A minibinder against a Bacteroidota LAO/AO transport system kinase

Our target was the LAO/AO transport system kinase from Bacteroidota, or possibly just one domain of it. The site was the edge of a beta strand, together with the helices and loops around it.

The target sequence: MESSLPYIKPDAADFRSVARALTIVENDLAGSGELLKSLTFKNNAPIIGITGPPGAGKSTLVNSLINSLLTGENKIAVLAVDPTSPFNFGSLLGDRIRMAAHFNHPGVFIRSLATRGSLGGLSAKTIEMTDVLRAAGFNYILVETVGVGQSEVEIAGLADITLLVLVPESGDEIQNIKSGLMEIADAFIINKADRADADLFANNLKKIIHQNRAEQIPVFKTIASTGGGVSEVTSFIFKAPHLKNKRKAYLLAEKAFKIIQFNRMADIDKKRLQEDIAKASAKPGFNFYRFLEGYQKN

The starting design, a minibinder of 83 residues: MIMELFQELKDLGFKLNSIYVSDGRVKYDFTLKVAGKVHVYAFEVDASSDDLDEFISYLQDFVEYARGEAARARAQAALEAAQ

Modelled complex:
Amino acid sequence: MESSLPYIKPDAADFRSVARALTIVENDLAGSGELLKSLTFKNNAPIIGITGPPGAGKSTLVNSLINSLLTGENKIAVLAVDPTSPFNFGSLLGDRIRMAAHFNHPGVFIRSLATRGSLGGLSAKTIEMTDVLRAAGFNYILVETVGVGQSEVEIAGLADITLLVLVPESGDEIQNIKSGLMEIADAFIINKADRADADLFANNLKKIIHQNRAEQIPVFKTIASTGGGVSEVTSFIFKAPHLKNKRKAYLLAEKAFKIIQFNRMADIDKKRLQEDIAKASAKPGFNFYRFLEGYQKN
Amino acid sequence: MIMELFQELKDLGFKLNSIYVSDGRVKYDFTLKVAGKVHVYAFEVDASSDDLDEFISYLQDFVEYARGEAARARAQAALEAAQ
Repeated sequence: MESSLPYIKPDAADFRSVARALTIVENDLAGSGELLKSLTFKNNAPIIGITGPPGAGKSTLVNSLINSLLTGENKIAVLAVDPTSPFNFGSLLGDRIRMAAHFNHPGVFIRSLATRGSLGGLSAKTIEMTDVLRAAGFNYILVETVGVGQSEVEIAGLADITLLVLVPESGDEIQNIKSGLMEIADAFIINKADRADADLFANNLKKIIHQNRAEQIPVFKTIASTGGGVSEVTSFIFKAPHLKNKRKAYLLAEKAFKIIQFNRMADIDKKRLQEDIAKASAKPGFNFYRFLEGYQKN
Repeated sequence: MIMELFQELKDLGFKLNSIYVSDGRVKYDFTLKVAGKVHVYAFEVDASSDDLDEFISYLQDFVEYARGEAARARAQAALEAAQ
């Protein structure tokens, strides 16, 4: 079937259409721009960001959340985004082994996004791909990321609900929680809460939340491997169907700025820029700011 | 080891994109990016406890194909640089 139509319509009832649309958008294939401009958003699914340090059990928690969210004919999309891991697809396969019952479920669609080297506008691609998933009509969209440093901005541009996952053994990491995370996180999840010192860790976290005047942010305790405490997280998600877009203008402005930045930089290659500077700087009288003026004009 | 296989595939331009079930079959969509061009592939198998093992076995053969594509791209680049 040869379709030259720019209106490939992603539909959660047809996961093949979703996978195709995502590949077109992720790789800037023919029709990507037309596809993006044709998206319509009815009954937008909440986008749930799950972030936290490596080893926090995020993938196991995602599995337990899927268990709670798969009711009736629900369709759930999972987007695995890891900007720092060279083993991203290996981690996805490892997670598939642990979560096999759910990855074989006809209501679950899983997509990974490569985050390194090939994506000069990672946030723009992530935003575009989540918009494809939203237009497809999934009931829930889960975005799993590694939540250190750079991913804060990406989560703020994507998720309607951001869950920050921590473990008790990260005792000193709690002091490194930046006040910016308090502005982004809608809930903290202390996973592996059956571990020693879990209550001490929870109390210390609540103290830091209070010190940052963020008492409205709940703290949940979970044992994701058994499902312990997950129902409270699911209830929090259900209670907030209209929390999405509460920072809509800010999030749209961040999204737009990132896309504009990516598009305006499309003709500039860092490797070529480095080569041009090396040539120019070897000449007598080199001025970096004069070089930039001429380079920006073409 | 399986991790070495996936690391080599990734270095050759492989990316596993999507995993989903359709009509009782597990579908694995992936791409290979060679010399800036993206090629799209799919593998499917009946959903079962063995479906991941079947995909891994397929990938052990696919890595030979990917090595060939990378070698052809290097040879073409070398020919163009000599001109």

Every structure and binding outcome here came from a prediction model, and none from an experiment.

In the starting model, the binder's first strand lay alongside the target's, with backbone hydrogen bonds from binder N17 to target S112 and from binder I19 to target I110. The binder's first helix rested against the target stretch from S85 to L93. Each mutant was made from the best design so far and compared with it.

Mutant 1. We begin on the binder's first strand, with S to D at position 18. The serine rested against target F109 and hydrogen-bonded to target R111. Predicted binding was greatly reduced, and the binder could no longer be placed reliably. An acid near an arginine might sound attractive, but the serine's small size and hydroxyl may have mattered more than charge.

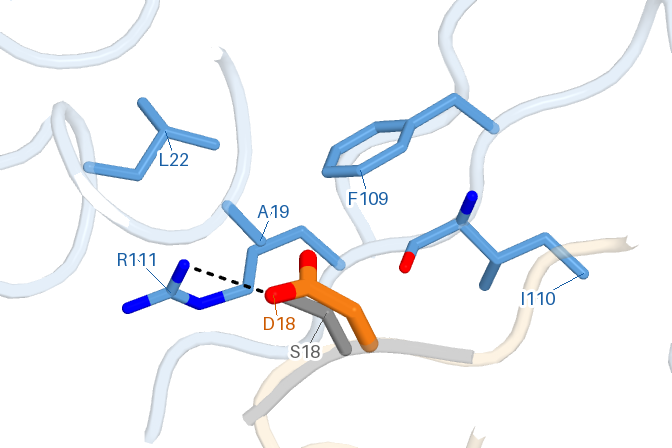
Close-up of S to D at position 18, with the old side chain in gray, the new one in orange, and target residues including F109 and R111 in blue. These views use one predicted model apiece and draw its polar contacts as dashes; the text counts only contacts that most of the models share.

Mutant 2. The same serine, neighbor to target F109 and R111, was replaced again: S to Q at position 18. This mutant was predicted to bind far more weakly, and its position on the target was uncertain. Glutamine can also form hydrogen bonds, but its longer reach probably suited the spacing poorly.

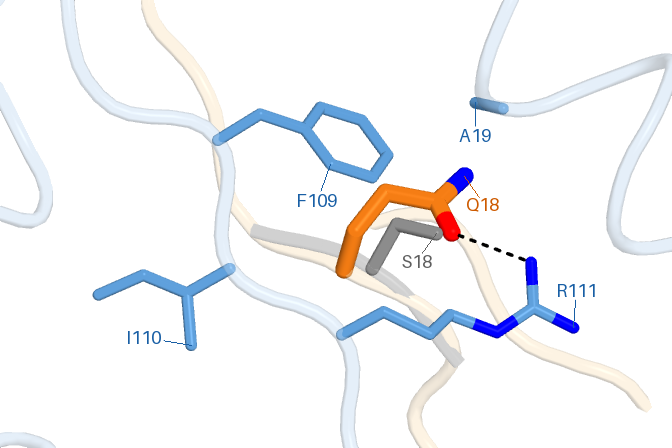
S to Q at position 18, shown with target A19, F109, I110 and R111.

Mutant 3. One step along came I to E at position 19. Besides its backbone bond to target I110, the isoleucine leaned on target L92 and R96. The result was far inferior by the score, with no dependable binding geometry. A likely reason was the cost of burying a charge where a nonpolar side chain had been, even with an arginine nearby.

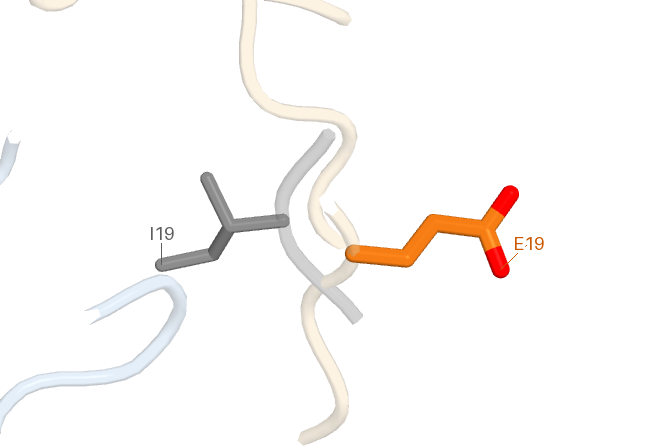
I to E at position 19, with the earlier binder laid onto the new pose.

Mutant 4. With S to M at position 18, a flexible, nonpolar side chain replaced the serine that touched target F109 and bonded to target R111. Predicted binding was sharply reduced, leaving no trustworthy contacts to inspect. Acidic, polar and nonpolar replacements had now fared alike. All were larger than serine and lacked its hydroxyl, so either feature could have been responsible.

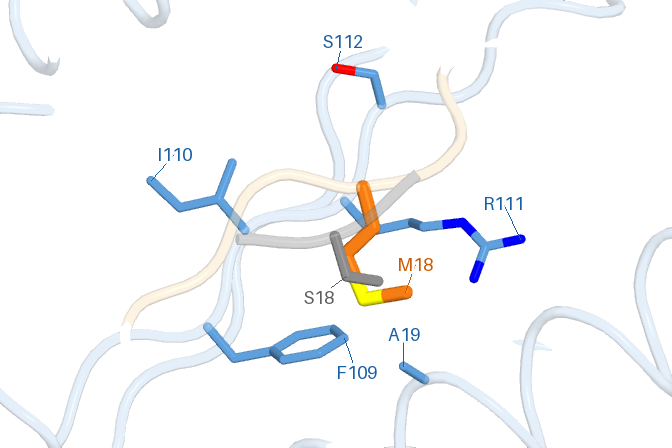
S to M at position 18, beside target A19 and the strand from F109 to S112.

Mutant 5. Over on the binder's first helix, the mutation was Q to E at position 7, where the glutamine only grazed target P86 and F87. Predicted binding was essentially unchanged, and the glutamine stayed. The glutamate made no lasting contact with the target, which suggested that this position was too peripheral for its charge to count.

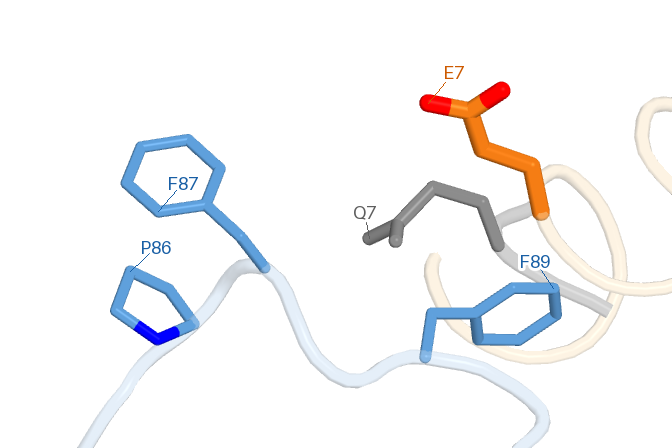
Q to E at position 7, shown with target P86, F87 and F89.

Mutant 6. In the binder's second helix, L to A at position 52 shortened a side chain that lay against target I97. The mutant was predicted to bind about as tightly as before and was not kept. Alanine still reached I97, so the rest of the leucine apparently added little.

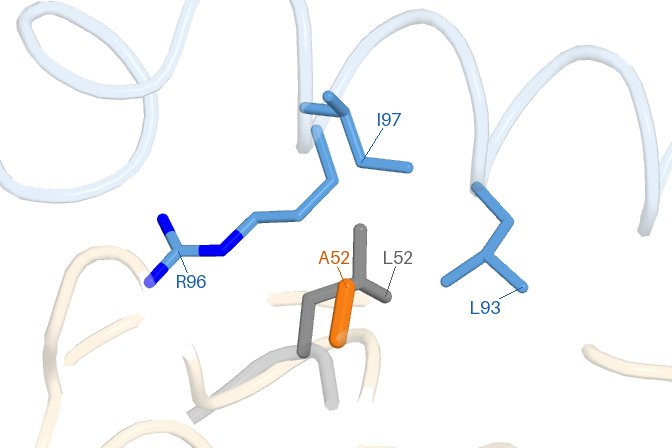
L to A at position 52, with target L93, R96 and I97.

Mutant 7. Back on the first strand, we had N to F at position 17. The asparagine sat against target R111 while its backbone paired with target S112. By the score, this mutant was far inferior, and the model found no convincing placement for it. The bulky, nonpolar ring was probably a poor match for the charged surface around target R111 and E26.

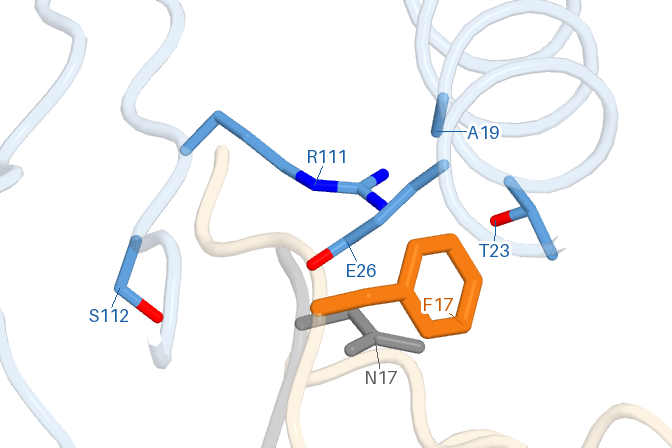
N to F at position 17, among target A19, T23, E26, R111 and S112.

Mutant 8. Next was Y to D at position 20. The tyrosine spanned target F15, R16 and A19 on a helix, and F109 on the strand. Predicted binding was greatly reduced. The new pose was too uncertain to interpret, but a short, charged side chain presumably could not cover this largely nonpolar patch as the ring had, whatever its attraction to R16.

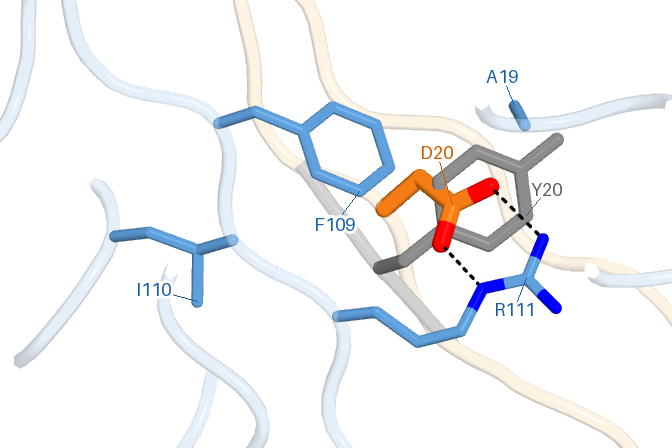
Y to D at position 20, with target A19, F109, I110 and R111 and the earlier binder laid onto the new pose.

Mutant 9. The mutation N to W at position 17 again replaced the asparagine that met target R111 and S112. The design was predicted to bind much more weakly, with no reliable docked arrangement. As with phenylalanine, a large aromatic group may have been hard to accommodate while keeping the two strands paired.

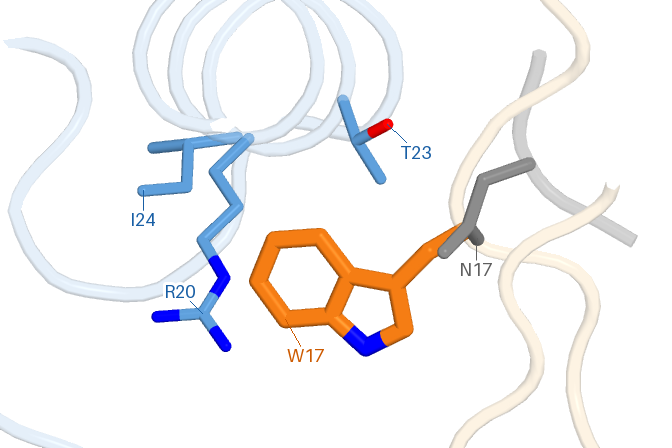
N to W at position 17, with target R20, T23 and I24 and the earlier binder superimposed on the new pose.

Mutant 10. With N to D at position 17, the side chain lying against target R111 kept its shape and took on a negative charge. Predicted binding was greatly improved, and this became the best design so far. The aspartate preserved the backbone bond to target S112 and formed a salt bridge with R111, which plausibly outweighed repulsion from nearby target E26.

Contacts changed elsewhere too. Binder V26 now met target N104, and binder V38 met target L29. Meanwhile, binder I19 left target L92 and R96, and binder D51 lost its salt bridge to R96. The gain may therefore have reflected a wider resettling as well as the new charge pair.

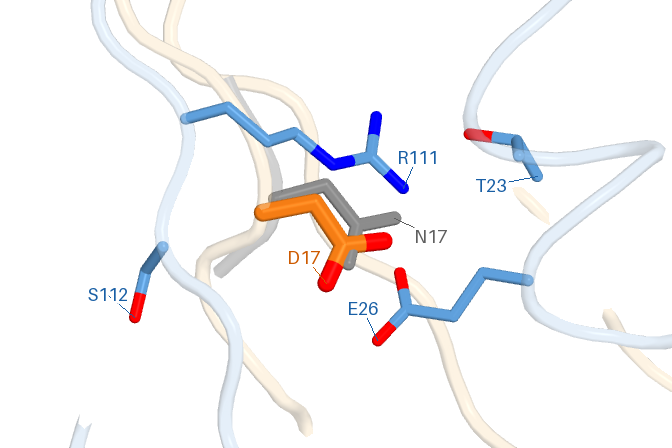
N to D at position 17, shown with target T23, E26, R111 and S112.

Mutant 11. With binder D17 carried forward, the next mutation was L to S at position 16. In the best design so far, this first-strand leucine nestled against target F89 and L93. Predicted binding was reduced. The serine only brushed target P86, F89 and S112, and neighboring binder K15 lost its hydrogen bond to the S112 backbone. A small polar group probably left the hydrophobic surface poorly covered.

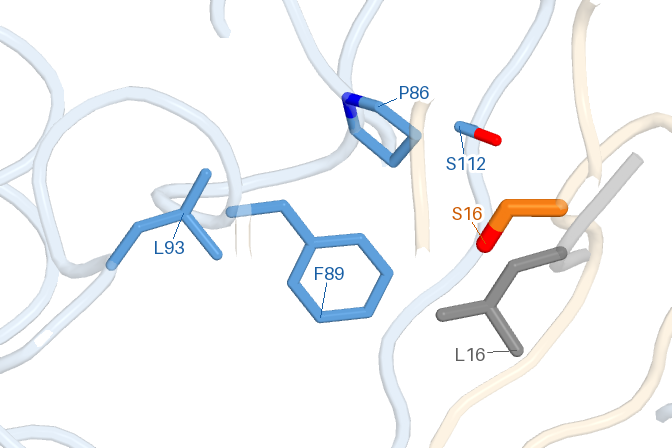
L to S at position 16, with target P86, F89, L93 and S112.

Mutant 12. Then came I to V at position 19, where the isoleucine by now touched target F89 and F103. The two designs were about level by the score, so isoleucine remained. Valine kept both contacts and the backbone bond to target I110. Taken with the earlier glutamate, this suggested that nonpolar, strand-friendly character mattered more than exact size.

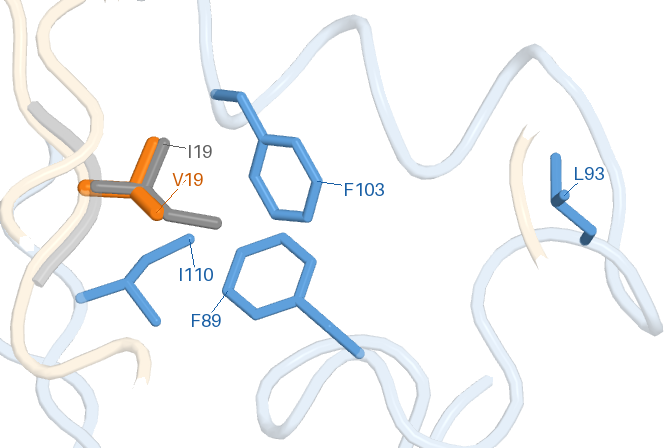
I to V at position 19, among target F89, L93, F103 and I110.

Mutant 13. On the first helix, we had K to S at position 10. This lysine had contacted target S85, P86 and F89 at the start, but had no consistent partner in the best design so far. Predicted binding was about unchanged, and the mutation was set aside. The serine found no partner either, which probably explained the indifference. Elsewhere, binder S22 gained a hydrogen bond to target R16, while binder K15 lost its bond to target S112.

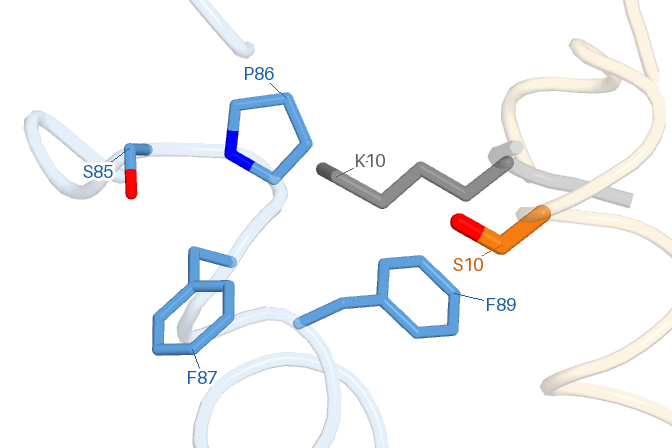
K to S at position 10, shown with target S85, P86, F87 and F89.

Mutant 14. A turn away on that helix, F to R at position 6 replaced a ring that rested on target L93. This mutant was predicted to bind more weakly. The binder shifted, and the arginine lay against target F89 instead. Binder K15 picked up target L113, while binder V38 let go of target L29. A charged side chain seemed a poor substitute on this greasy surface, though the shift made the cause hard to localize.

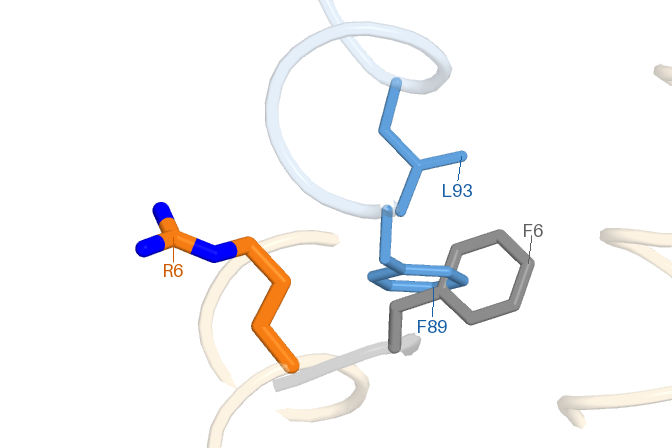
F to R at position 6, with target F89 and L93 and the earlier binder laid onto the new pose.

Mutant 15. On the binder's second strand, the mutation was K to V at position 27. The lysine sat close to another positive residue, target R16. Predicted binding was improved, making this the best design so far. The valine itself hardly reached R16, but binder S22 now lay against that arginine and hydrogen-bonded to it, and binder E44 formed a salt bridge with it. The likely benefit was relief of repulsion, which let R16 approach partners already on the binder.

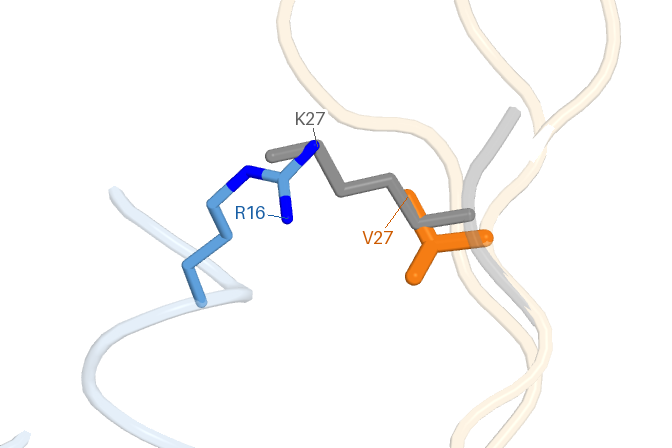
K to V at position 27, shown with target R16.

Mutant 16. In the binder carrying D17 and V27, L to I at position 52 altered a leucine that no longer held any regular contact with the target. Predicted binding was effectively unchanged, and leucine was retained. Isoleucine was just as detached, in keeping with a minor role for this position. Binder L16 gained a backbone hydrogen bond to target S112, without evident benefit.

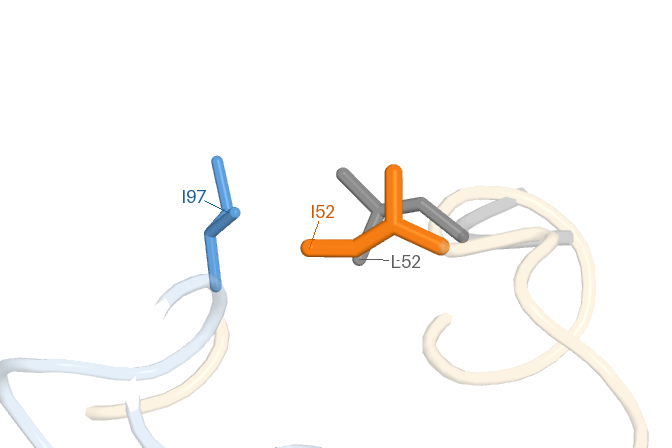
L to I at position 52, shown with target I97.

Mutant 17. With S to Q at position 22, a longer side chain replaced the first-strand serine that touched and hydrogen-bonded to target R16. The mutant was comparable by the score and was not adopted. Glutamine lay against target D14, forming hydrogen bonds to it and to the backbone of target F15 and R16. One set of polar contacts had apparently been traded for another of similar worth.

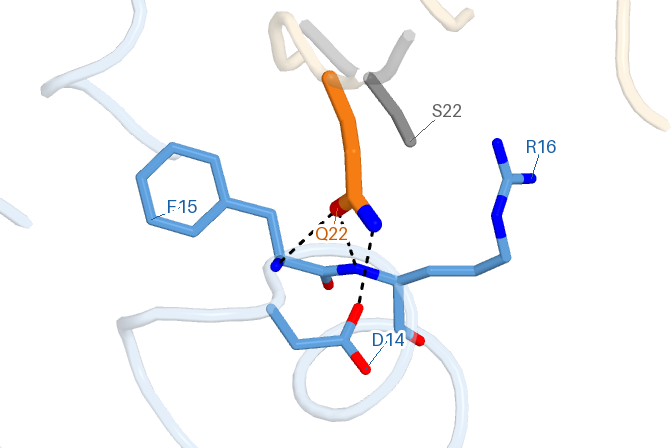
S to Q at position 22, with target D14, F15 and R16.

The best design overall thus carried two mutations, N to D at position 17 and K to V at position 27. It was predicted to bind far more tightly than the starting design, and its interface was modelled with confidence.

Its sequence: MIMELFQELKDLGFKLDSIYVSDGRVVYDFTLKVAGKVHVYAFEVDASSDDLDEFISYLQDFVEYARGEAARARAQAALEAAQ

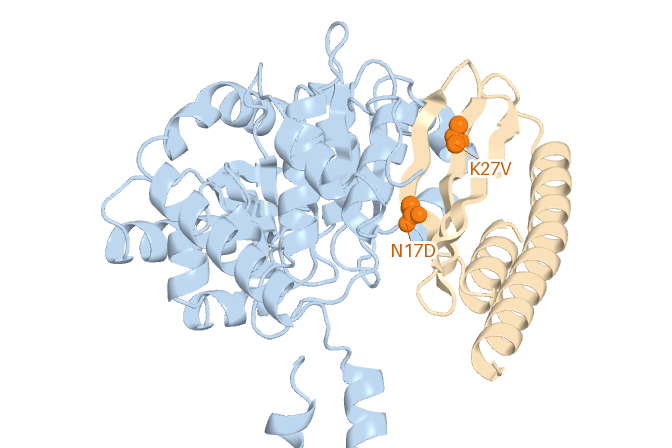
The whole final complex, with the target in pale blue, the binder in pale orange, and the side chains that differ from the start as orange spheres.

So what did this target want from a binder? The predictions favored a strand paired with the backbone of target I110 and S112, with binder positions 15 to 20 at the heart of the interface. At position 17 they favored aspartate over asparagine, and both over large rings. In the final model that aspartate still lay against target R111, although the salt bridge was no longer seen, so charge complementarity was a safer lesson than any particular bond. Serine was preferred at position 18, and tyrosine at position 20 covered the patch around target F15 and F109. Binder K15 paired with target E26, but was never varied.

Toward target F89 and L93, the predictions favored nonpolar binder side chains: phenylalanine at 6, leucine at 16, and isoleucine or valine at 19. Around target R16, they favored uncharged valine over lysine at binder position 27, with serine or glutamine at 22 and an untested glutamate at 44 supplying polar contacts. Binder positions 7, 10 and 52 tolerated the mutations tried. The things to avoid, by these predictions, were added bulk at 17 or 18, acids at 18, 19 or 20, polar or charged replacements at 6 and 16, and a positive charge at 27.